The binder covers a surface of the bacterial UPF0102 protein HRUBRA_02194 made up of a helix, the loop and strand that follow it, and the end of the chain. It is a minibinder of 65 residues that meets this surface with two helices joined by a loop.

Target sequence: MPNGDDYEAATARWLAARGSRILTRNYRCRAGELDIVALAGGQLRFVEVRARSNPRFASAAASVDARKQDRLRRTAAHFLACRWRGAMPPCRFDVVVWEPDAQSGKLRPRLIENAF

Starting binder sequence: MRRRETDEERRRRRREALKRFRNQILIFIYIIEYGDGDSISRERAREILEALIERLKRYLRVILR

Predicted complex (target, then binder):
């Protein structure tokens, strides 16, 4: 995987292979951006993608800080108000972290469901 | 029911449900803010509120088991 933008595309493919329907990527509004919006099992998943070339993502203590969480919630609200039709589905916020495999050193995805 | 849920499983289930419920409430509030409380927000807000009420009922059933 050559760079950070490729990890978002790789994550979308990985989630799709695992049964998610990718509704949109890089959804943007004034409040922020959603990396991936996916639907699986009747549940909307707002997925934040992280790559572990940055040491701060190795810390389990601070995967998404409170300010970013609020921006993600506001952006999700914008998506639901402007793009989603019908009854509001259950929603959750997930994180996919690409981090080195202990044996190979190759970055591999790890899903953190319902991260916040 | 064939198997009883452990105390740890129940606490985890409750914590996970509360995260989702909290996010739904906050998202509802933000949708109202974006809609300026006007035409889109009235019909849409009712739909969202009704869905939120139904999720609360499910949450209470899960907790009270």

All structures and outcomes here are computed, and none has been confirmed by experiment. Mutations are always in the binder, and residues numbered 70 or above belong to the target. Each variant is built on the best design so far and compared with it, and only improvements are carried forward.

With Ile27Lys and Tyr30Glu, the binder is predicted to bind far less strongly. In the first helix, Ile27 rests on the target's Ala77 and Phe93, while Tyr30 hydrogen-bonds to Asp70 and lies against Arg73 and Arg74. The variant cannot be placed reliably on the target. Burying a lysine in a nonpolar patch is a plausible cause, though the two mutations cannot be separated.

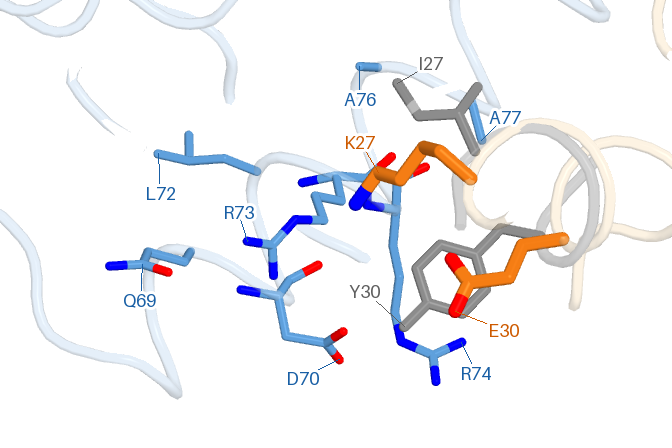
Ile27Lys and Tyr30Glu are laid onto the earlier pose near Asp70, Arg73 and Ala77, with old side chains gray, new ones orange and target residues blue. These views use one predicted model apiece and draw its polar contacts as dashes; only those that persist from model to model count as bonds in the text.

The predicted affinity with Tyr30Asp and Tyr34Leu roughly equals that of the starting design. Asp30 touches only Arg74, and Leu34, in the loop, only His78. The tyrosines' hydrogen bonds disappear, as does the salt bridge from binder Glu33 to Arg74. The contacts do not explain why these losses cost so little.

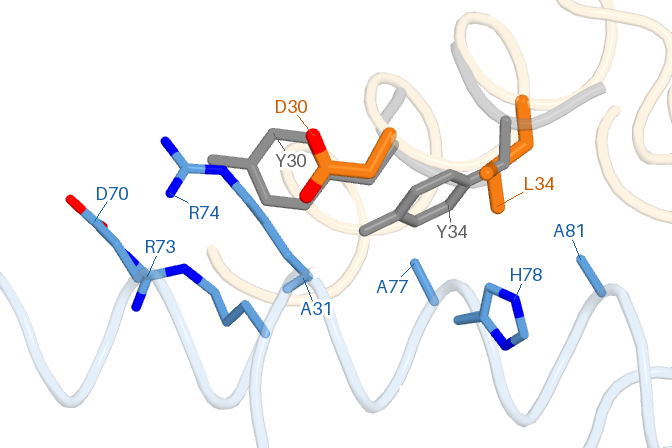
Tyr30Asp and Tyr34Leu are shown with target Asp70, Arg74 and His78.

For Arg20Phe with Ile31Lys, there is essentially no change in computed binding. Position 20 shifts from the target's Arg92 to Pro90, and Lys31 keeps Leu80 while exchanging Ala77 for Ala81. The hydrocarbon stem of lysine may partly stand in for isoleucine.

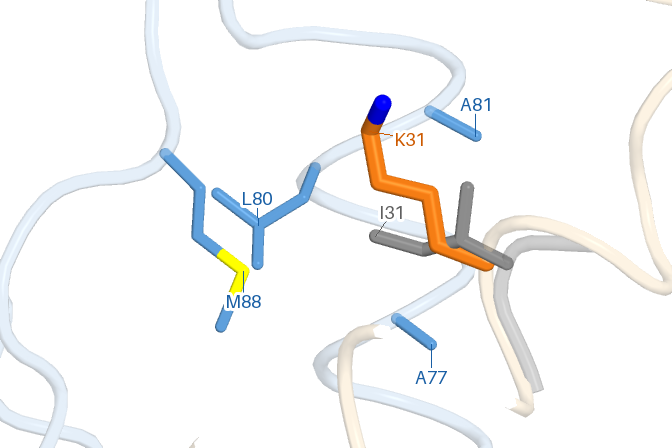
Ile31Lys is shown with target Ala77, Leu80 and Ala81.

Against the starting design, the variant with Tyr30Asp, Glu33Trp and Arg44Thr ranks far lower for predicted binding. It has no dependable pose. Since Asp30 is tolerated alongside Leu34, suspicion falls on replacing Glu33, which pairs with Arg74, or Arg44, which reaches from the second helix to the backbone of Gly86.

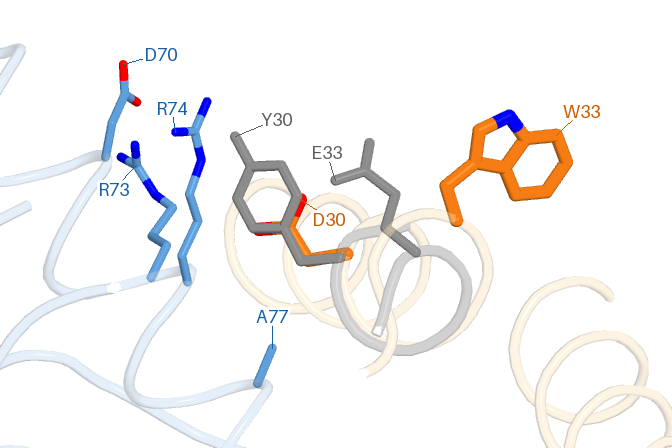
Tyr30Asp and Glu33Trp appear beside target Asp70, Arg73 and Arg74.

If the binder receives Ile31Met and Tyr34Gln, it is expected to bind far more strongly. Met31 covers Ala77 and Leu80, as isoleucine does. Gln34 stays on His78 but gives up the tyrosine's contacts with Ala77 and the Arg74 backbone. Elsewhere, binder Asp38 gains a hydrogen bond to His78, and Gln24 meets Met88. A flexible methionine and a slimmer loop residue may together let the binder settle more closely. Both mutations are carried forward.

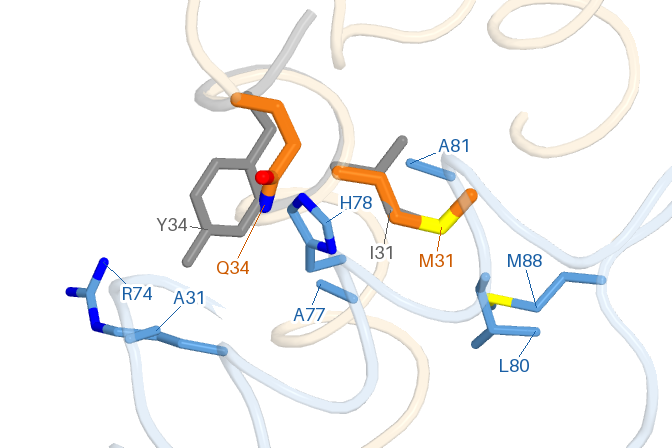
Ile31Met and Tyr34Gln are shown with target Ala77, His78 and Leu80.

The modelled affinity conferred by Arg20Tyr and Tyr30Arg trails that of the best design so far. Tyr20 lies on Pro90 and removes a positive charge near the target's Arg92. Arg30 forms a salt bridge with Asp70 but brings its own charge close to Arg74. That repulsion, with the loss of the bond from Asp38 to His78, may outweigh the gains.

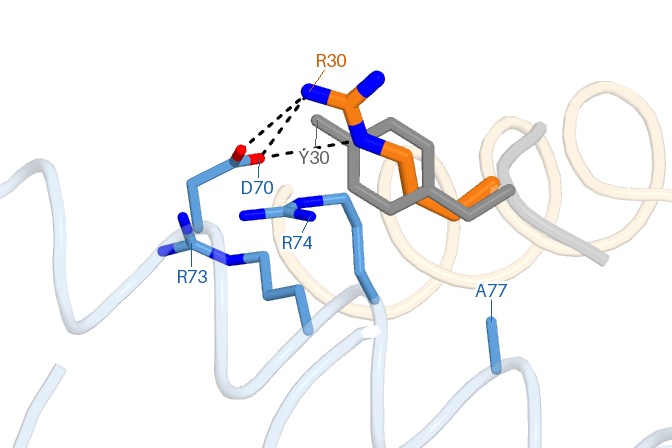
Tyr30Arg appears beside target Asp70, Arg73 and Arg74.

Gln24Leu, Asp38Ala and Arg44His bring a large decrease in predicted binding. In the best design so far, Arg44 hydrogen-bonds to the target backbone at Leu80, Ala81, Trp84 and Gly86, whereas the shorter histidine only grazes Leu80 and Ala81. Ala38 loses His78 and Cys82, and Leu24 keeps Met88 but cannot bond to the Pro89 backbone. Each mutation removes hydrogen bonding, so any could contribute.

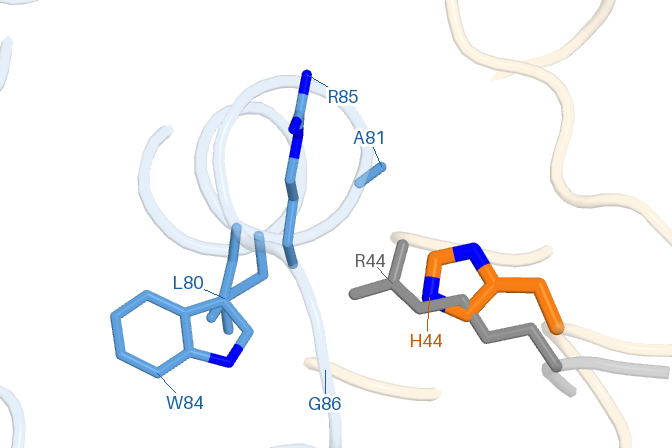
Arg44His is shown with target Leu80, Ala81, Trp84 and Gly86.

Compared with the best design so far, the Arg22Ala, Leu26Phe and Ile27Leu variant ranks lower for computed binding. Ala22 removes a like charge near Arg73, Phe26 stays against that arginine, and Leu27 exchanges Met88 for Ala76, Leu80 and Cys91. These changes look favorable, but Glu33 loses its salt bridge and Tyr30 no longer lies against Asp70, perhaps because the new shapes shift the helix.

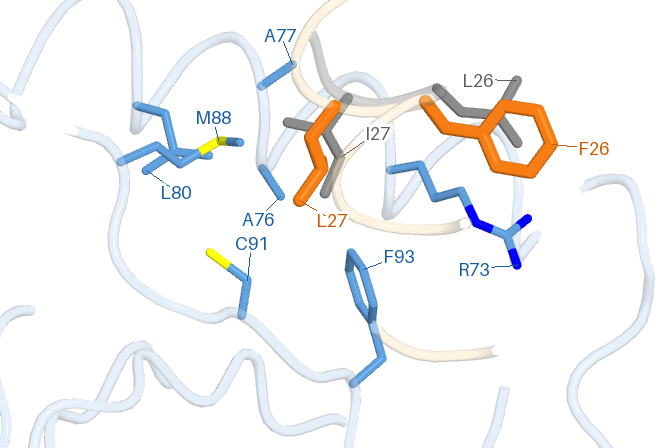
Ile27Leu and Leu26Phe are shown with target Arg73, Ala77 and Phe93.

With Gly35Leu and Asp38Arg in its loop, the binder is predicted to bind far less strongly. Arg38 only brushes His78 and Cys82, where aspartate sits against both and bonds to the histidine. Position 35 makes no lasting target contact before or after, so any effect there probably comes through loop shape, since glycine allows backbone angles that leucine resists.

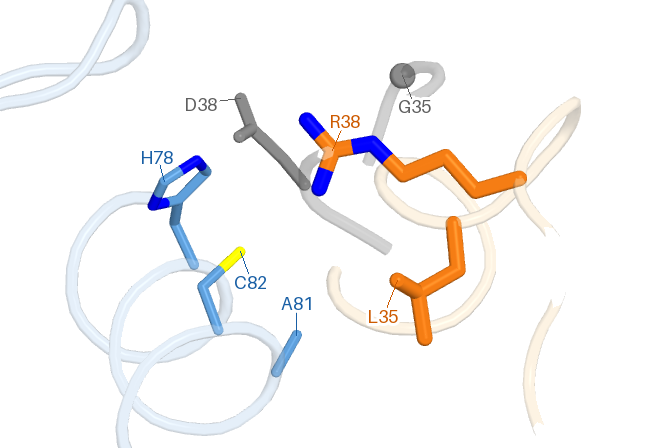
Asp38Arg and Gly35Leu appear near target His78 and Cys82, with the old binder laid onto the new pose.

The expected affinity with Arg22Glu, Ile40Gln and Arg44Lys falls far below that of the best design so far. Glu22 forms no stable pair with Arg73, and Gln40 loses the isoleucine's contact with Ala81. Lys44 bonds to the backbone of Trp84 and Gly86 but not Leu80 or Ala81, suggesting that positive charge alone cannot replace arginine's broad array of hydrogen-bond donors.

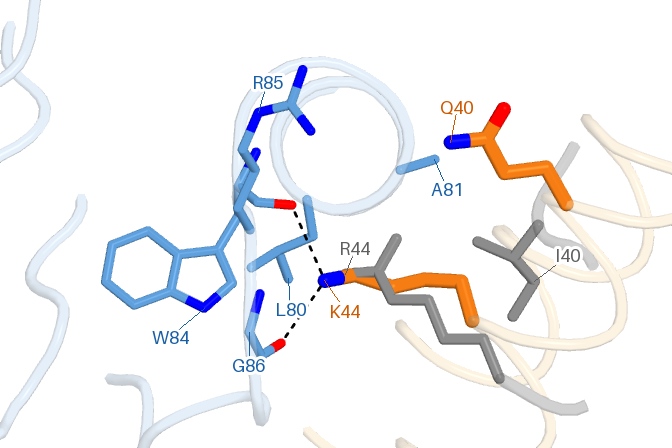
Arg44Lys and Ile40Gln are shown with target Ala81, Trp84 and Gly86.

Tyr30Met and Arg55Lys leave predicted binding about the same. Met30 gives up Asp70 but still lies along Arg73 and Arg74, so the tyrosine's hydrogen bond appears dispensable. Lys55, in the second helix, loses only a glancing contact with Pro90.

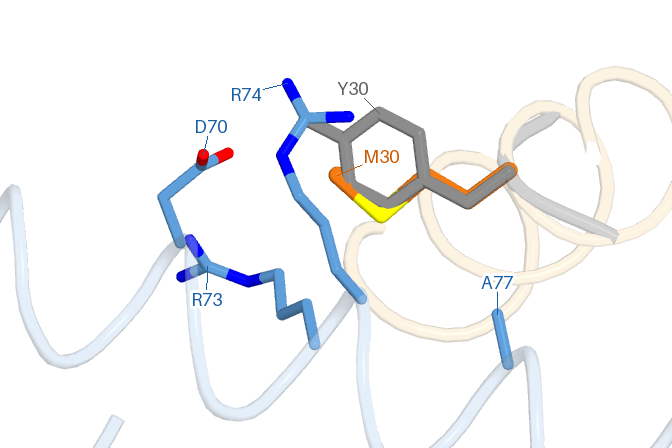
Tyr30Met appears beside target Asp70, Arg73 and Arg74.

Set against the best design so far, the Asn23Glu, Phe28Leu and Arg44Ile variant ranks far lower for modelled binding. No reliable complex emerges. Asn23 normally bonds to Arg73 and the Phe116 backbone while touching Phe93, and Phe28 has no consistent target partner. Glutamate lacks asparagine's donor group and isoleucine cannot make the side-chain bonds of Arg44, so either loss could be responsible.

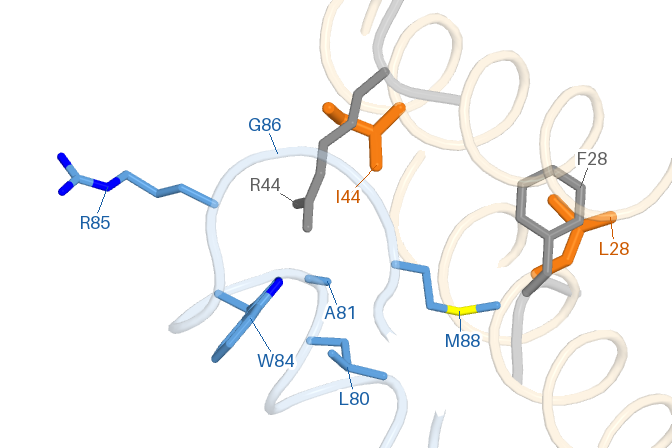
Arg44Ile and Phe28Leu are laid onto the earlier pose near target Leu80, Trp84 and Met88.

If Glu16Ala, Glu33Asp and Leu52Ile are introduced, the binder is expected to bind far less strongly. Ala16 loses the hydrogen bonds to Asn114, Asp33 seems too short to reach Arg74, and Ile52 loses a faint contact with Met88. The bond from Asp38 to His78 also goes, so the disturbance extends beyond the mutated sites.

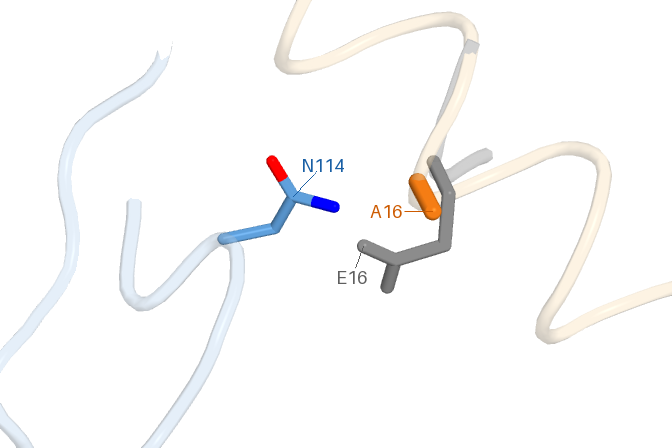
Glu16Ala is shown with target Asn114.

The computed affinity conferred by Glu16Gln, Lys19Arg and Met31Ala is far below that of the best design so far. Gln16 and Arg19 preserve hydrogen bonding to Asn114, and Arg19 adds the Ala115 backbone. Ala31, however, loses Leu80 and scarcely reaches Ala77, while Asp38 leaves His78. Removing methionine's bulk is a likely cause, although it is not tested alone.

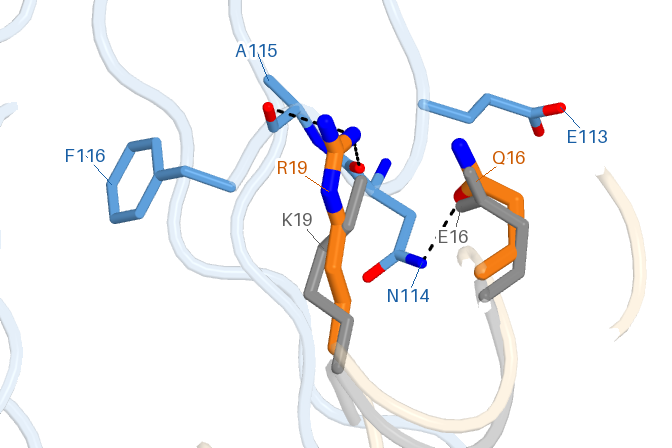
Lys19Arg and Glu16Gln appear beside target Asn114, Ala115 and Phe116.

Lys19Arg, Arg20Ser and Arg42Glu give an increase in predicted binding. Arg19, like lysine, bonds to the Asn114 backbone and rests on Phe116. Ser20 lightly touches Asn114 and removes the like charge beside Arg92, while position 42 stays out of the interface. Reduced positive charge may suit this arginine-rich surface, though the earlier variants that replace Arg20 bring no gain. All three mutations are carried forward.

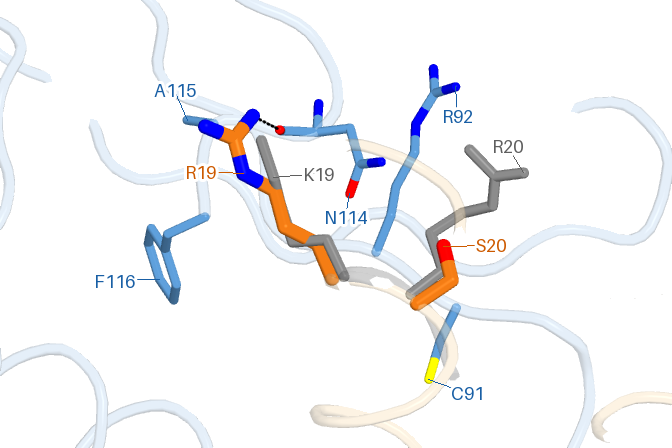
Lys19Arg and Arg20Ser are shown with target Arg92, Asn114 and Phe116.

Relative to this updated design, the Glu47Ser and Arg55Glu variant ranks lower for predicted binding. Here Arg55 bonds to the Met88 backbone and lies on Pro90, whereas Glu55 merely skims Pro90. Ser47 picks up a bond to the Met88 backbone but gives up Gly86 and Ala87, and Asp38 loses His78. The new bond apparently does not repay these losses.

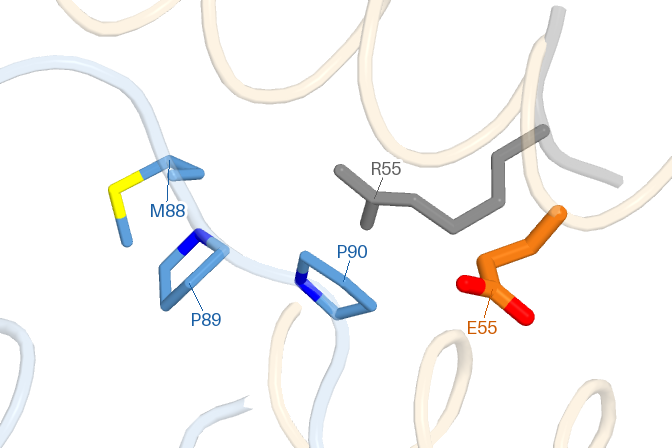
Arg55Glu appears beside target Met88, Pro89 and Pro90.

With Glu16Gln, Gly35Phe and Ala51Gln, the binder is predicted to bind far less strongly. Gln16 adds contact with Asn114, and Gln51 engages Ala87 and Met88 where alanine hardly reaches Ala87. These local gains do not explain the result. Phe35 finds no target partner and Asp38 loses its bond to His78, which again hints that replacing the glycine distorts the loop.

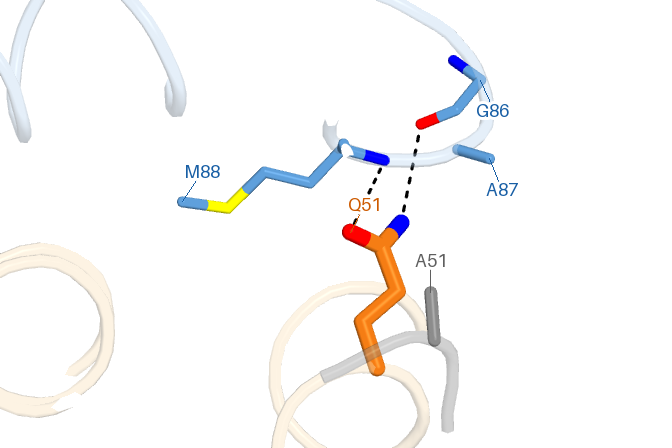
Ala51Gln appears near target Ala87 and Met88, with the old binder laid onto the new pose.

The best design overall combines Ile31Met and Tyr34Gln with Lys19Arg, Arg20Ser and Arg42Glu. Its interface is modelled with confidence, and its predicted binding is far better than that of the starting design.

Final binder sequence: MRRRETDEERRRRRREALRSFRNQILIFIYMIEQGDGDSISEERAREILEALIERLKRYLRVILR

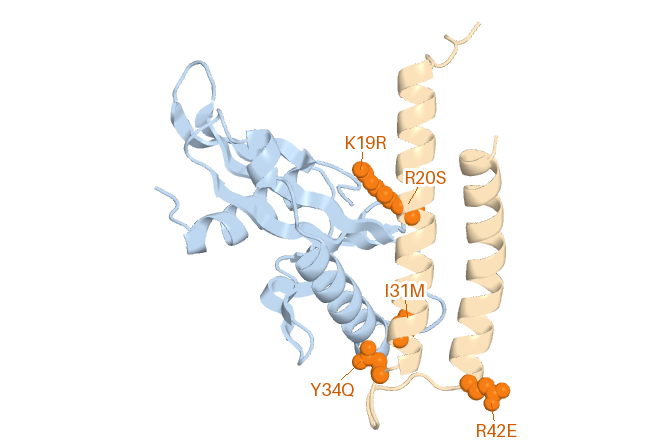
The final complex is shown with the target pale blue, the binder pale orange and the side chains that differ from the start as orange spheres.

For this target, the predictions favor a nonpolar center, with binder Ile27 and Met31 covering Ala77, Leu80 and Phe93. Around it they favor polar groups of the right reach: Asn23 for Arg73 and Phe116, Glu33 for Arg74, Asp38 for His78, Arg19 for the Asn114 backbone, and Arg44 for the backbone where the target helix turns into a loop. Every variant that replaces Arg44 or Gly35 fares far worse, though always with other mutations present. The preferred loop keeps that glycine beside Gln34, while position 30 is more forgiving. The predictions argue against a charge at position 27, a very small side chain at 31 and added positive charge beside the target's arginines, and against new contacts gained at the expense of the loop's hold on His78.